Scientist: Here are the two sequences.
Target, prefoldin subunit 4 from Cryptosporidium, possibly one domain of it: MVDPSNTSDINMNYEDQKQINRFSSLLSRKVELKCELEKFKENLQTHCDALDEIALCMDPEGILIRFGESYYHVPEEEATERIEELKSQVESKIEEISGELSGIQQEMDKLKVDLYLKFGSNINLDE
Starting minibinder, 63 residues: SEEKEELIYILIILASIYASFDSKSNKESRERLEKLMIKILKQLGFSPEFKREFIKEVRAIKQ

Folding the sequences together gives this model.
Amino acid sequence: MVDPSNTSDINMNYEDQKQINRFSSLLSRKVELKCELEKFKENLQTHCDALDEIALCMDPEGILIRFGESYYHVPEEEATERIEELKSQVESKIEEISGELSGIQQEMDKLKVDLYLKFGSNINLDE
Amino acid sequence: SEEKEELIYILIILASIYASFDSKSNKESRERLEKLMIKILKQLGFSPEFKREFIKEVRAIKQ
């Protein structure tokens, strides 16, 4: 990110160093959130696939769940409603993460412009 | 933990649907459900051995 061999030749004050540290912190957070976002997108697809399977189920008696020696009936409508609720929660989390990523990128882009204007080729803020 | 609980709930539902199809002998539907259950087990982080055993148990459920 910042080339250590290059920084000894640059007149950087404390505020410049804070901006570089902020960029590095944002980049680390961005990587973490992108990984998390991919996991939630995978979970969303799983919820969609489960709903498709329930819709293909045509048993009017509902879904019979076995626990050891006991059985329960879960109506198709109840299973669908529960999974749609869970899907909505995953969708909300995806939206939250995507919003945070957008804010992070905007701040990183601003820092890039400001720091490249000050230091030019003496720093590397490539992602 | 909450994401894992949600996936387990879905897994139980799919296993139950799979068992209901045994009375109808629908091979295509059974194969599709097995693939989805295996995908969920992978997302939950279970070993390949556990995934094989889980499917074996689900296949053994009587109609």
Every structure and every binding outcome we discuss is computed; none is a laboratory measurement. Where does the binder sit?

Colleague: On a mostly helical face of the target, running from Phe40 to Cys57 and from Glu78 to Arg82, Ile83 and Leu86, with strand residues such as Ile63 and Ile65 alongside. Binder helix 1 supplies most of the nonpolar contacts: its Ile13 and Ile17 lie against target Ile54, and Ile17 also reaches Ile63. Binder helix 2 faces a more acidic strip, where Arg32 pairs with target Glu53 and Lys39 with target Asp49. The starting design is our first template.

Scientist: Take helix 2 first. What does the mutation Leu33 to Gly do?

Colleague: The variant ranks better and becomes the template. Leu33 rests against target Glu53, whereas Gly33 has no side chain to do so and keeps no steady contact. Elsewhere, binder Tyr9 gains Ile83 and Ile17 gains Cys57 and Met58, while Leu14 loses Ala50. Those helix 1 gains may contribute, but the contacts don't prove it.

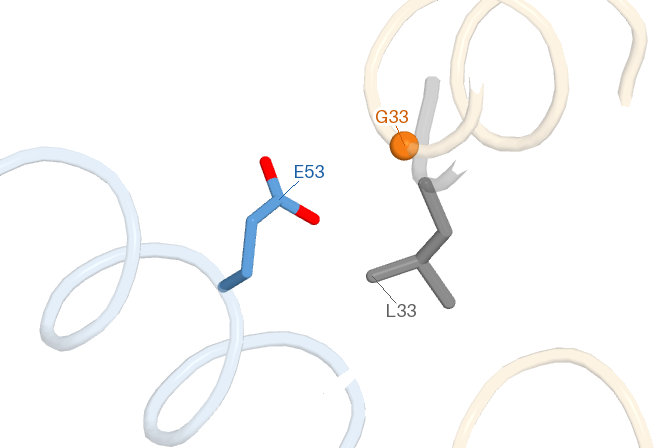
Close-up of Leu33 to Gly, with the old side chain gray, the new one orange and the target's Glu53 blue. Each close-up shows one of several predicted models, with close polar atoms joined by dashes; only those that persist from model to model count as bonds in the text.

Scientist: And Ser29 to Ala, near the start of helix 2?

Colleague: Predicted affinity falls sharply, so the template stays. Ser29 only grazes target Cys57, and with Ala29 the model finds no reliable placement for the binder. The mutation removes a small polar group, but so slight a contact doesn't explain so large a drop.

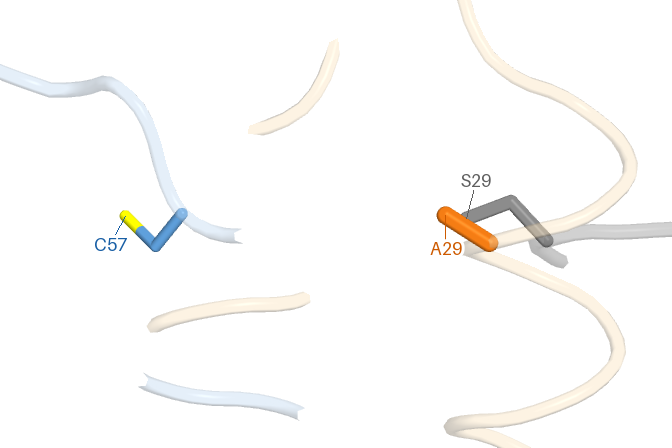
Close-up of Ser29 to Ala, with the target's Cys57.

Scientist: On helix 1, how does Glu6 to Ile fare?

Colleague: It ranks worse than the template, which we keep. Both Glu6 and Ile6 rest against target Leu86, so that contact survives. Around it, binder Glu3 loses Phe40, Tyr9 loses Ile83 and Ile10 loses His47. Leu7 gains Leu86 and Leu36 gains Ala50, but binder Glu2 now lies close to target Glu85, and that pairing of like charges is a plausible part of the cost.

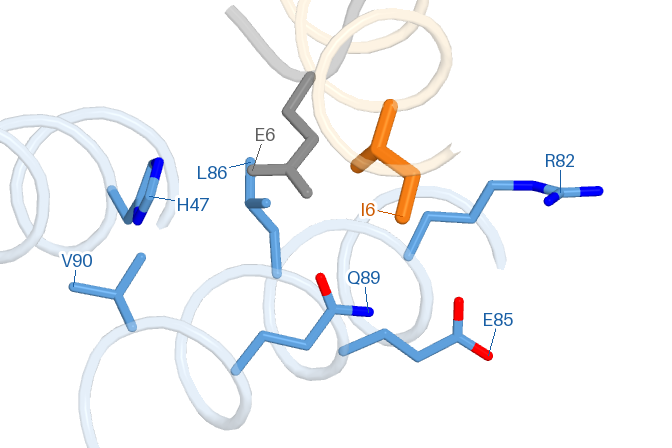
Close-up of Glu6 to Ile, with target residues including His47, Arg82, Glu85 and Leu86.

Scientist: The next variant pairs Glu6 to Leu with Arg32 to Lys. What happens?

Colleague: The modelled interface deteriorates badly, and the template is unchanged. Before the change, Glu6 touches target Leu86 and Arg32 holds a salt bridge with Glu53. Afterwards no trustworthy pose emerges, so there are no new contacts to read. Lys32 keeps the positive charge, but with two mutations together we can't say which does the harm.

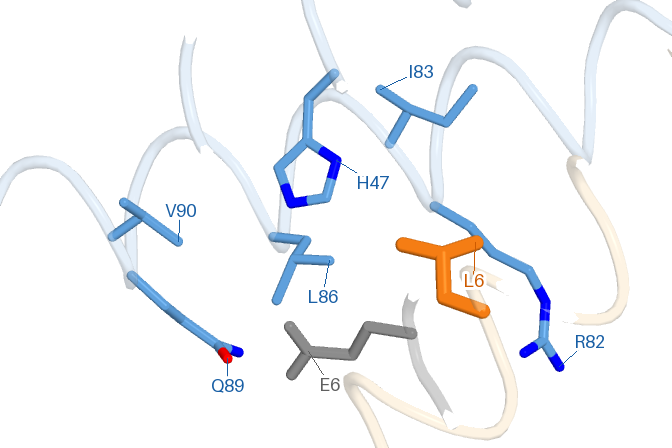
Close-up of Glu6 to Leu from the double variant, with target residues including His47, Arg82, Ile83 and Leu86.

Scientist: Then what of Glu6 to Leu alone?

Colleague: On its own it still ranks far worse, and the template holds. Again the model can't place the binder with confidence, so the fate of the Leu86 contact is unknown. Leu6 is therefore enough for a large predicted loss, though that doesn't clear Lys32. Leucine's nonpolar bulk may simply be hard to accommodate here.

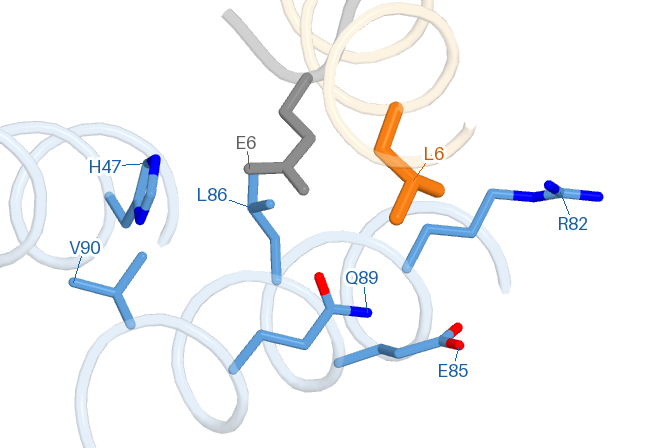
Close-up of Glu6 to Leu, with target residues including His47, Arg82, Glu85 and Leu86.

Scientist: What about Arg32 to Val, on helix 2?

Colleague: This variant is expected to reduce affinity greatly, so it isn't carried forward. Arg32 forms a salt bridge with target Glu53. Valine has no charge and can't replace it, which probably matters, although the prediction gives no dependable pose to confirm how the interface changes.

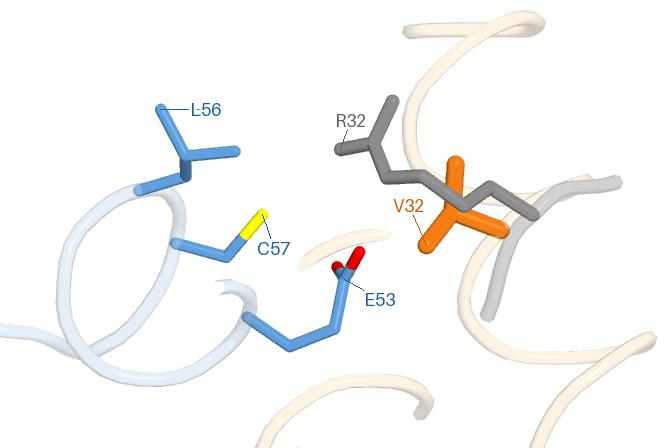
Close-up of Arg32 to Val, the variant laid onto the earlier design's pose, with the target's Glu53, Leu56 and Cys57.

Scientist: Leu36 to Arg would put a positive charge near target Asp49. Does that pay?

Colleague: No, predicted affinity drops steeply and the template remains. Leu36 rests against Asp49, so an attraction looks possible on paper, yet the model reaches no confident arrangement with Arg36. Without one, the contacts can't say why.

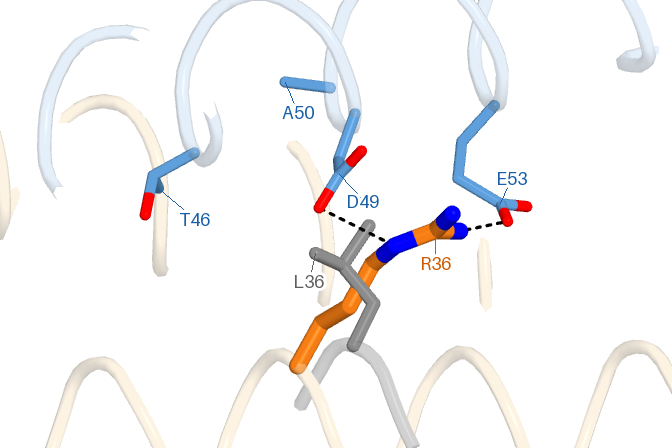
Close-up of Leu36 to Arg, with the target's Thr46, Asp49, Ala50 and Glu53.

Scientist: Back on helix 1, what does Ile17 to Phe do?

Colleague: It ranks far worse, leaving the template as it is. Ile17 touches target Ile54, Cys57, Met58 and Ile63, a largely nonpolar group. Phenylalanine is nonpolar too, so polarity isn't the problem; its larger aromatic ring may not fit. The binder has no reliable pose here, so that remains a guess.

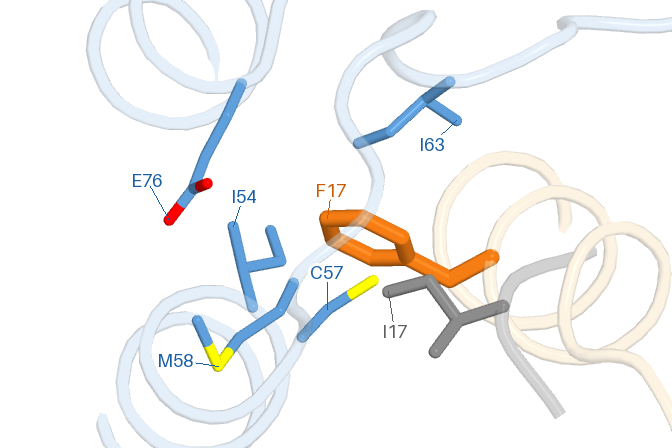
Close-up of Ile17 to Phe, with target residues including Ile54, Cys57, Met58 and Ile63.

Scientist: And Lys39 to Arg, on helix 2?

Colleague: The modelled interface improves, and this variant is the new template. Lysine and arginine both make a salt bridge with target Asp49, so the charge pairing is preserved. Binder Gln43 loses its contact with target Glu42. Arginine's larger charged group may suit the acidic partner better, but the contact list alone doesn't settle it.

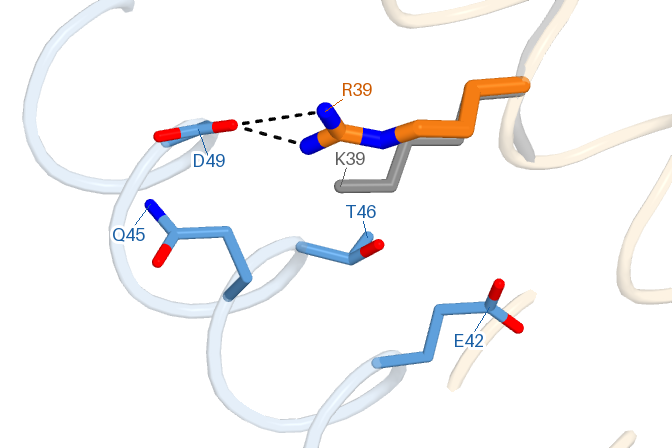
Close-up of Lys39 to Arg, with the target's Glu42, Gln45, Thr46 and Asp49.

Scientist: Now a double variant: Glu6 to Ala on helix 1 with Phe21 to Leu in the loop. How does it compare?

Colleague: It ranks better and replaces the template. Ala6 still touches target Leu86, and Leu21 still touches target Cys57, as Phe21 does. A small, uncharged residue beside Leu86 is a plausible benefit, but the mutations arrive together, so neither earns the credit alone.

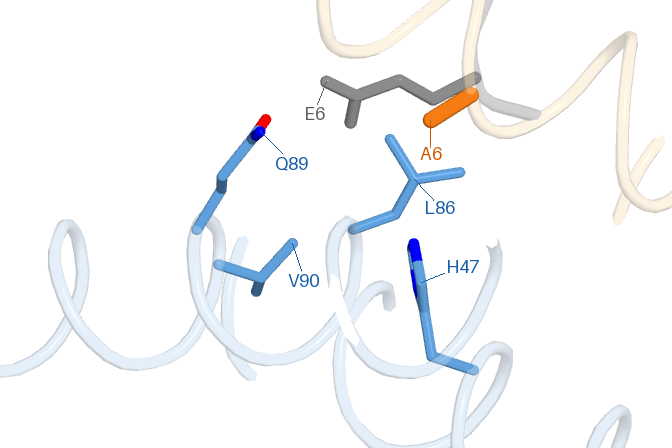
Close-up of Glu6 to Ala from the double variant, with the target's His47, Leu86, Gln89 and Val90.

Scientist: Does trimming Ile10 to Val on helix 1 change much?

Colleague: Hardly; the two rank about the same, and the template stays. Ile10 touches target His47 and Ile83, while the shorter Val10 keeps only Ile83. Binder Gln43 gains a hydrogen bond to target Asn43, which may help offset the loss.

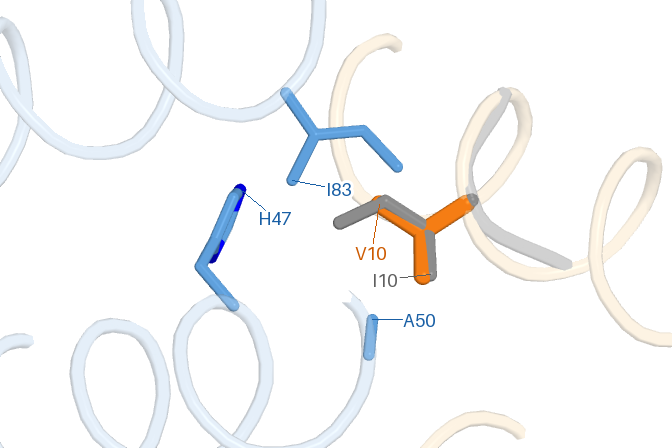
Close-up of Ile10 to Val, with the target's His47, Ala50 and Ile83.

Scientist: Leu36 to Arg comes round again, on the present template. What now?

Colleague: It again ranks far worse and is set aside, but this time there is a pose to read. Arg36 touches target Asp49 and Glu53 and forms salt bridges with both. Leu7 gains Thr46, and Ile10 gains Thr46 and Ala50. Meanwhile Arg32 loses its packing against Glu53, and Arg39 loses a hydrogen bond to Thr46. The added arginine may be competing with Arg32 and Arg39 for the same acidic partners.

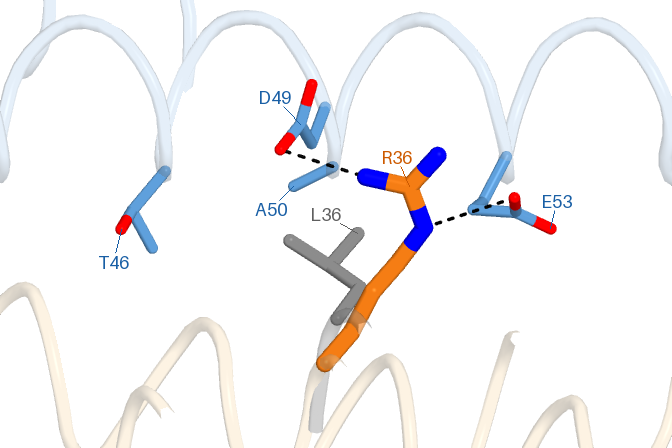
Close-up of Leu36 to Arg on the later template, with the target's Thr46, Asp49, Ala50 and Glu53.

Scientist: What follows from Ile13 to Ala, in the middle of helix 1?

Colleague: Predicted affinity falls a long way, and the template stands. Ile13 lies against target Ile54 and Ile63. Alanine offers far less nonpolar surface, a likely reason for the loss, though the model gives no firm pose for the variant.

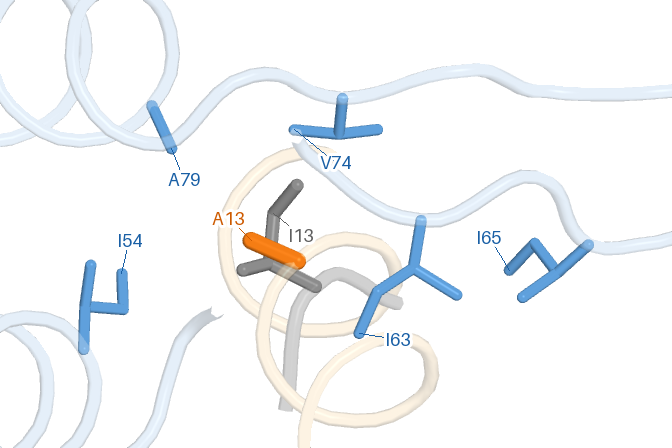
Close-up of Ile13 to Ala, with target residues including Ile54, Ile63 and Ile65.

Scientist: Position 33 is glycine at this point. What does Gly33 to Leu do?

Colleague: This reversal is expected to enhance affinity, and it becomes the template. Leu33 regains contact with target Glu53, which Gly33 lacks, while Leu14 trades Glu53 for Ala50. Yet the opposite change also ranks better on the starting design. The preference seems to depend on the rest of the binder, and the contacts don't show how.

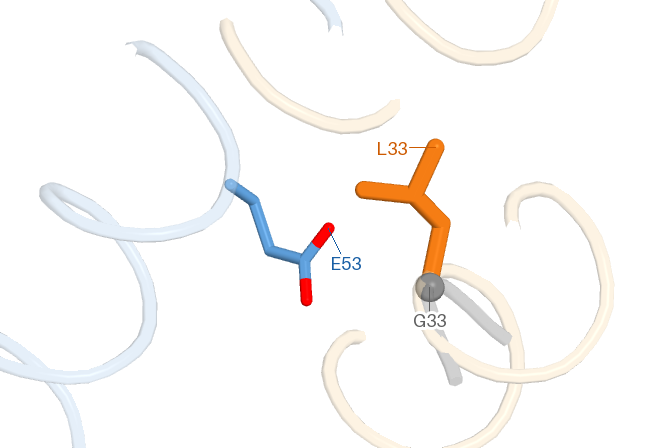
Close-up of Gly33 to Leu, with the target's Glu53.

Scientist: And Leu33 to Ile, the same atoms in a different shape?

Colleague: That ranks worse, so leucine stays in the template. Ile33 still touches target Glu53, and Leu36 gains Thr46. On helix 1, however, Ile13 and Ser16 both lose Ile63, and Ile17 loses Met58. Those lost contacts probably outweigh the gain.

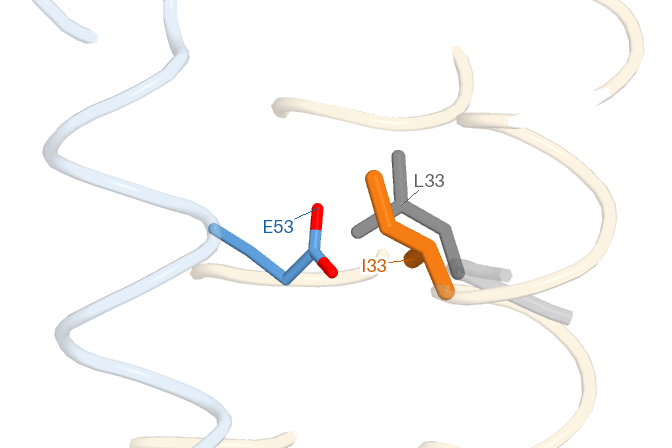
Close-up of Leu33 to Ile, with the target's Glu53.

Scientist: What if position 13 carries a charge, Ile13 to Glu?

Colleague: The modelled interface deteriorates severely, and the template is kept. Ile13 leaves target Ile54 and Ile63, and Glu13 touches Ala79 instead. Ile12 also loses Ile65 and Ser16 loses Ile63, while Leu36 gains Ala50. A negative charge is probably a poor match for such nonpolar surroundings.

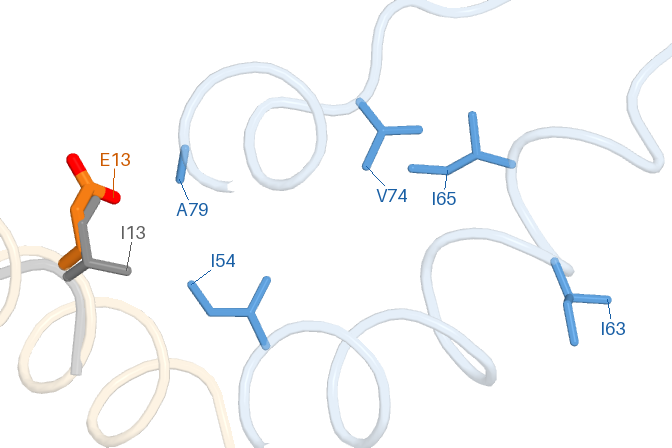
Close-up of Ile13 to Glu, with target residues including Ile54, Ile63 and Ala79.

Scientist: Position 6 now holds alanine. How does Ala6 to Leu do?

Colleague: It ranks far worse, so Ala6 remains in the template. Both residues touch target Leu86, but with Leu6 the hydrogen bond from binder Arg39 to Thr46 disappears. Since contact with Leu86 survives, the extra bulk is the likelier difficulty.

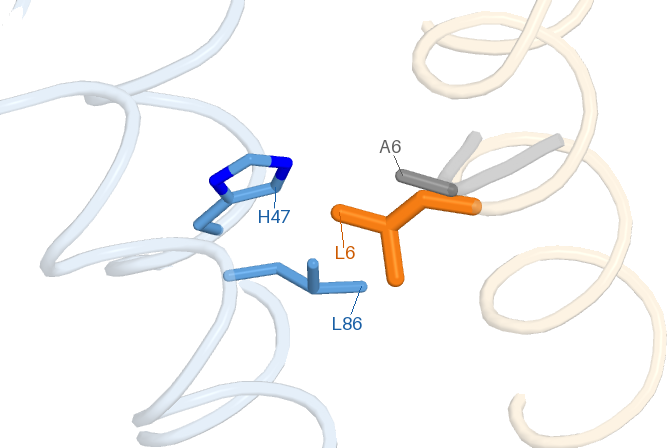
Close-up of Ala6 to Leu, with the target's His47 and Leu86.

Scientist: And Ile13 to Ala on this template?

Colleague: Predicted affinity again falls heavily, and the template is unchanged. Here a pose exists: Ala13 just brushes target Ile63 and Ile65 and no longer reaches Ile54. That fits the idea that alanine is too small to fill isoleucine's place.

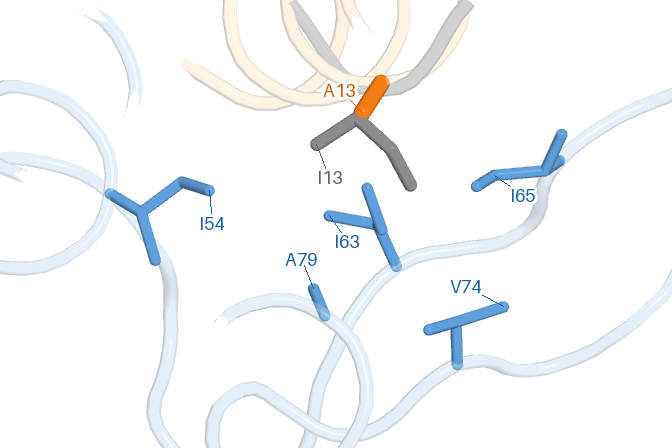
Close-up of Ile13 to Ala on the later template, with target residues including Ile54, Ile63 and Ile65.

Scientist: So which design stands at the end?

Colleague: The template from Gly33 to Leu. It differs from the starting design by Glu6 to Ala, Phe21 to Leu and Lys39 to Arg, with Leu33 restored, and it ranks far better than the start.
Final design: SEEKEALIYILIILASIYASLDSKSNKESRERLEKLMIRILKQLGFSPEFKREFIKEVRAIKQ

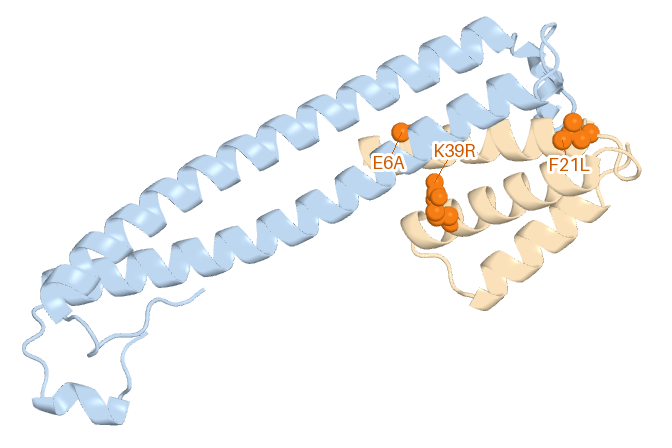
The whole final complex, with the target pale blue, the binder pale orange and the side chains that differ from the start shown as orange spheres.

Scientist: What does this target want from a binder, then?

Colleague: The predictions favor a nonpolar helix 1. Position 13 needs isoleucine's bulk against target Ile54 and Ile63: alanine and glutamate both rank far worse. Position 17 favors isoleucine over phenylalanine in the neighbouring pocket, while position 10 tolerates isoleucine or valine. Beside Leu86, position 6 favors something small: leucine is heavily penalised and isoleucine ranks worse than glutamate. Alanine's gain there comes jointly with Leu21, so its own share is unknown.

On helix 2, the predictions favor positive charge at positions 32 and 39, facing target Glu53 and Asp49. Valine at 32 ranks far worse, lysine there is never tested alone, and arginine beats lysine at 39. More positive charge isn't automatically better, since arginine at 36 fails twice where leucine serves well. Position 33 favors leucine in the final setting, but glycine ranks better in the starting one, so that lesson depends on context. Ser29 is best left alone, for reasons the contacts don't reveal.

What to avoid, then, is bulk at 6, a charge or a small residue at 13, an aromatic ring at 17, and the loss of the charge at 32.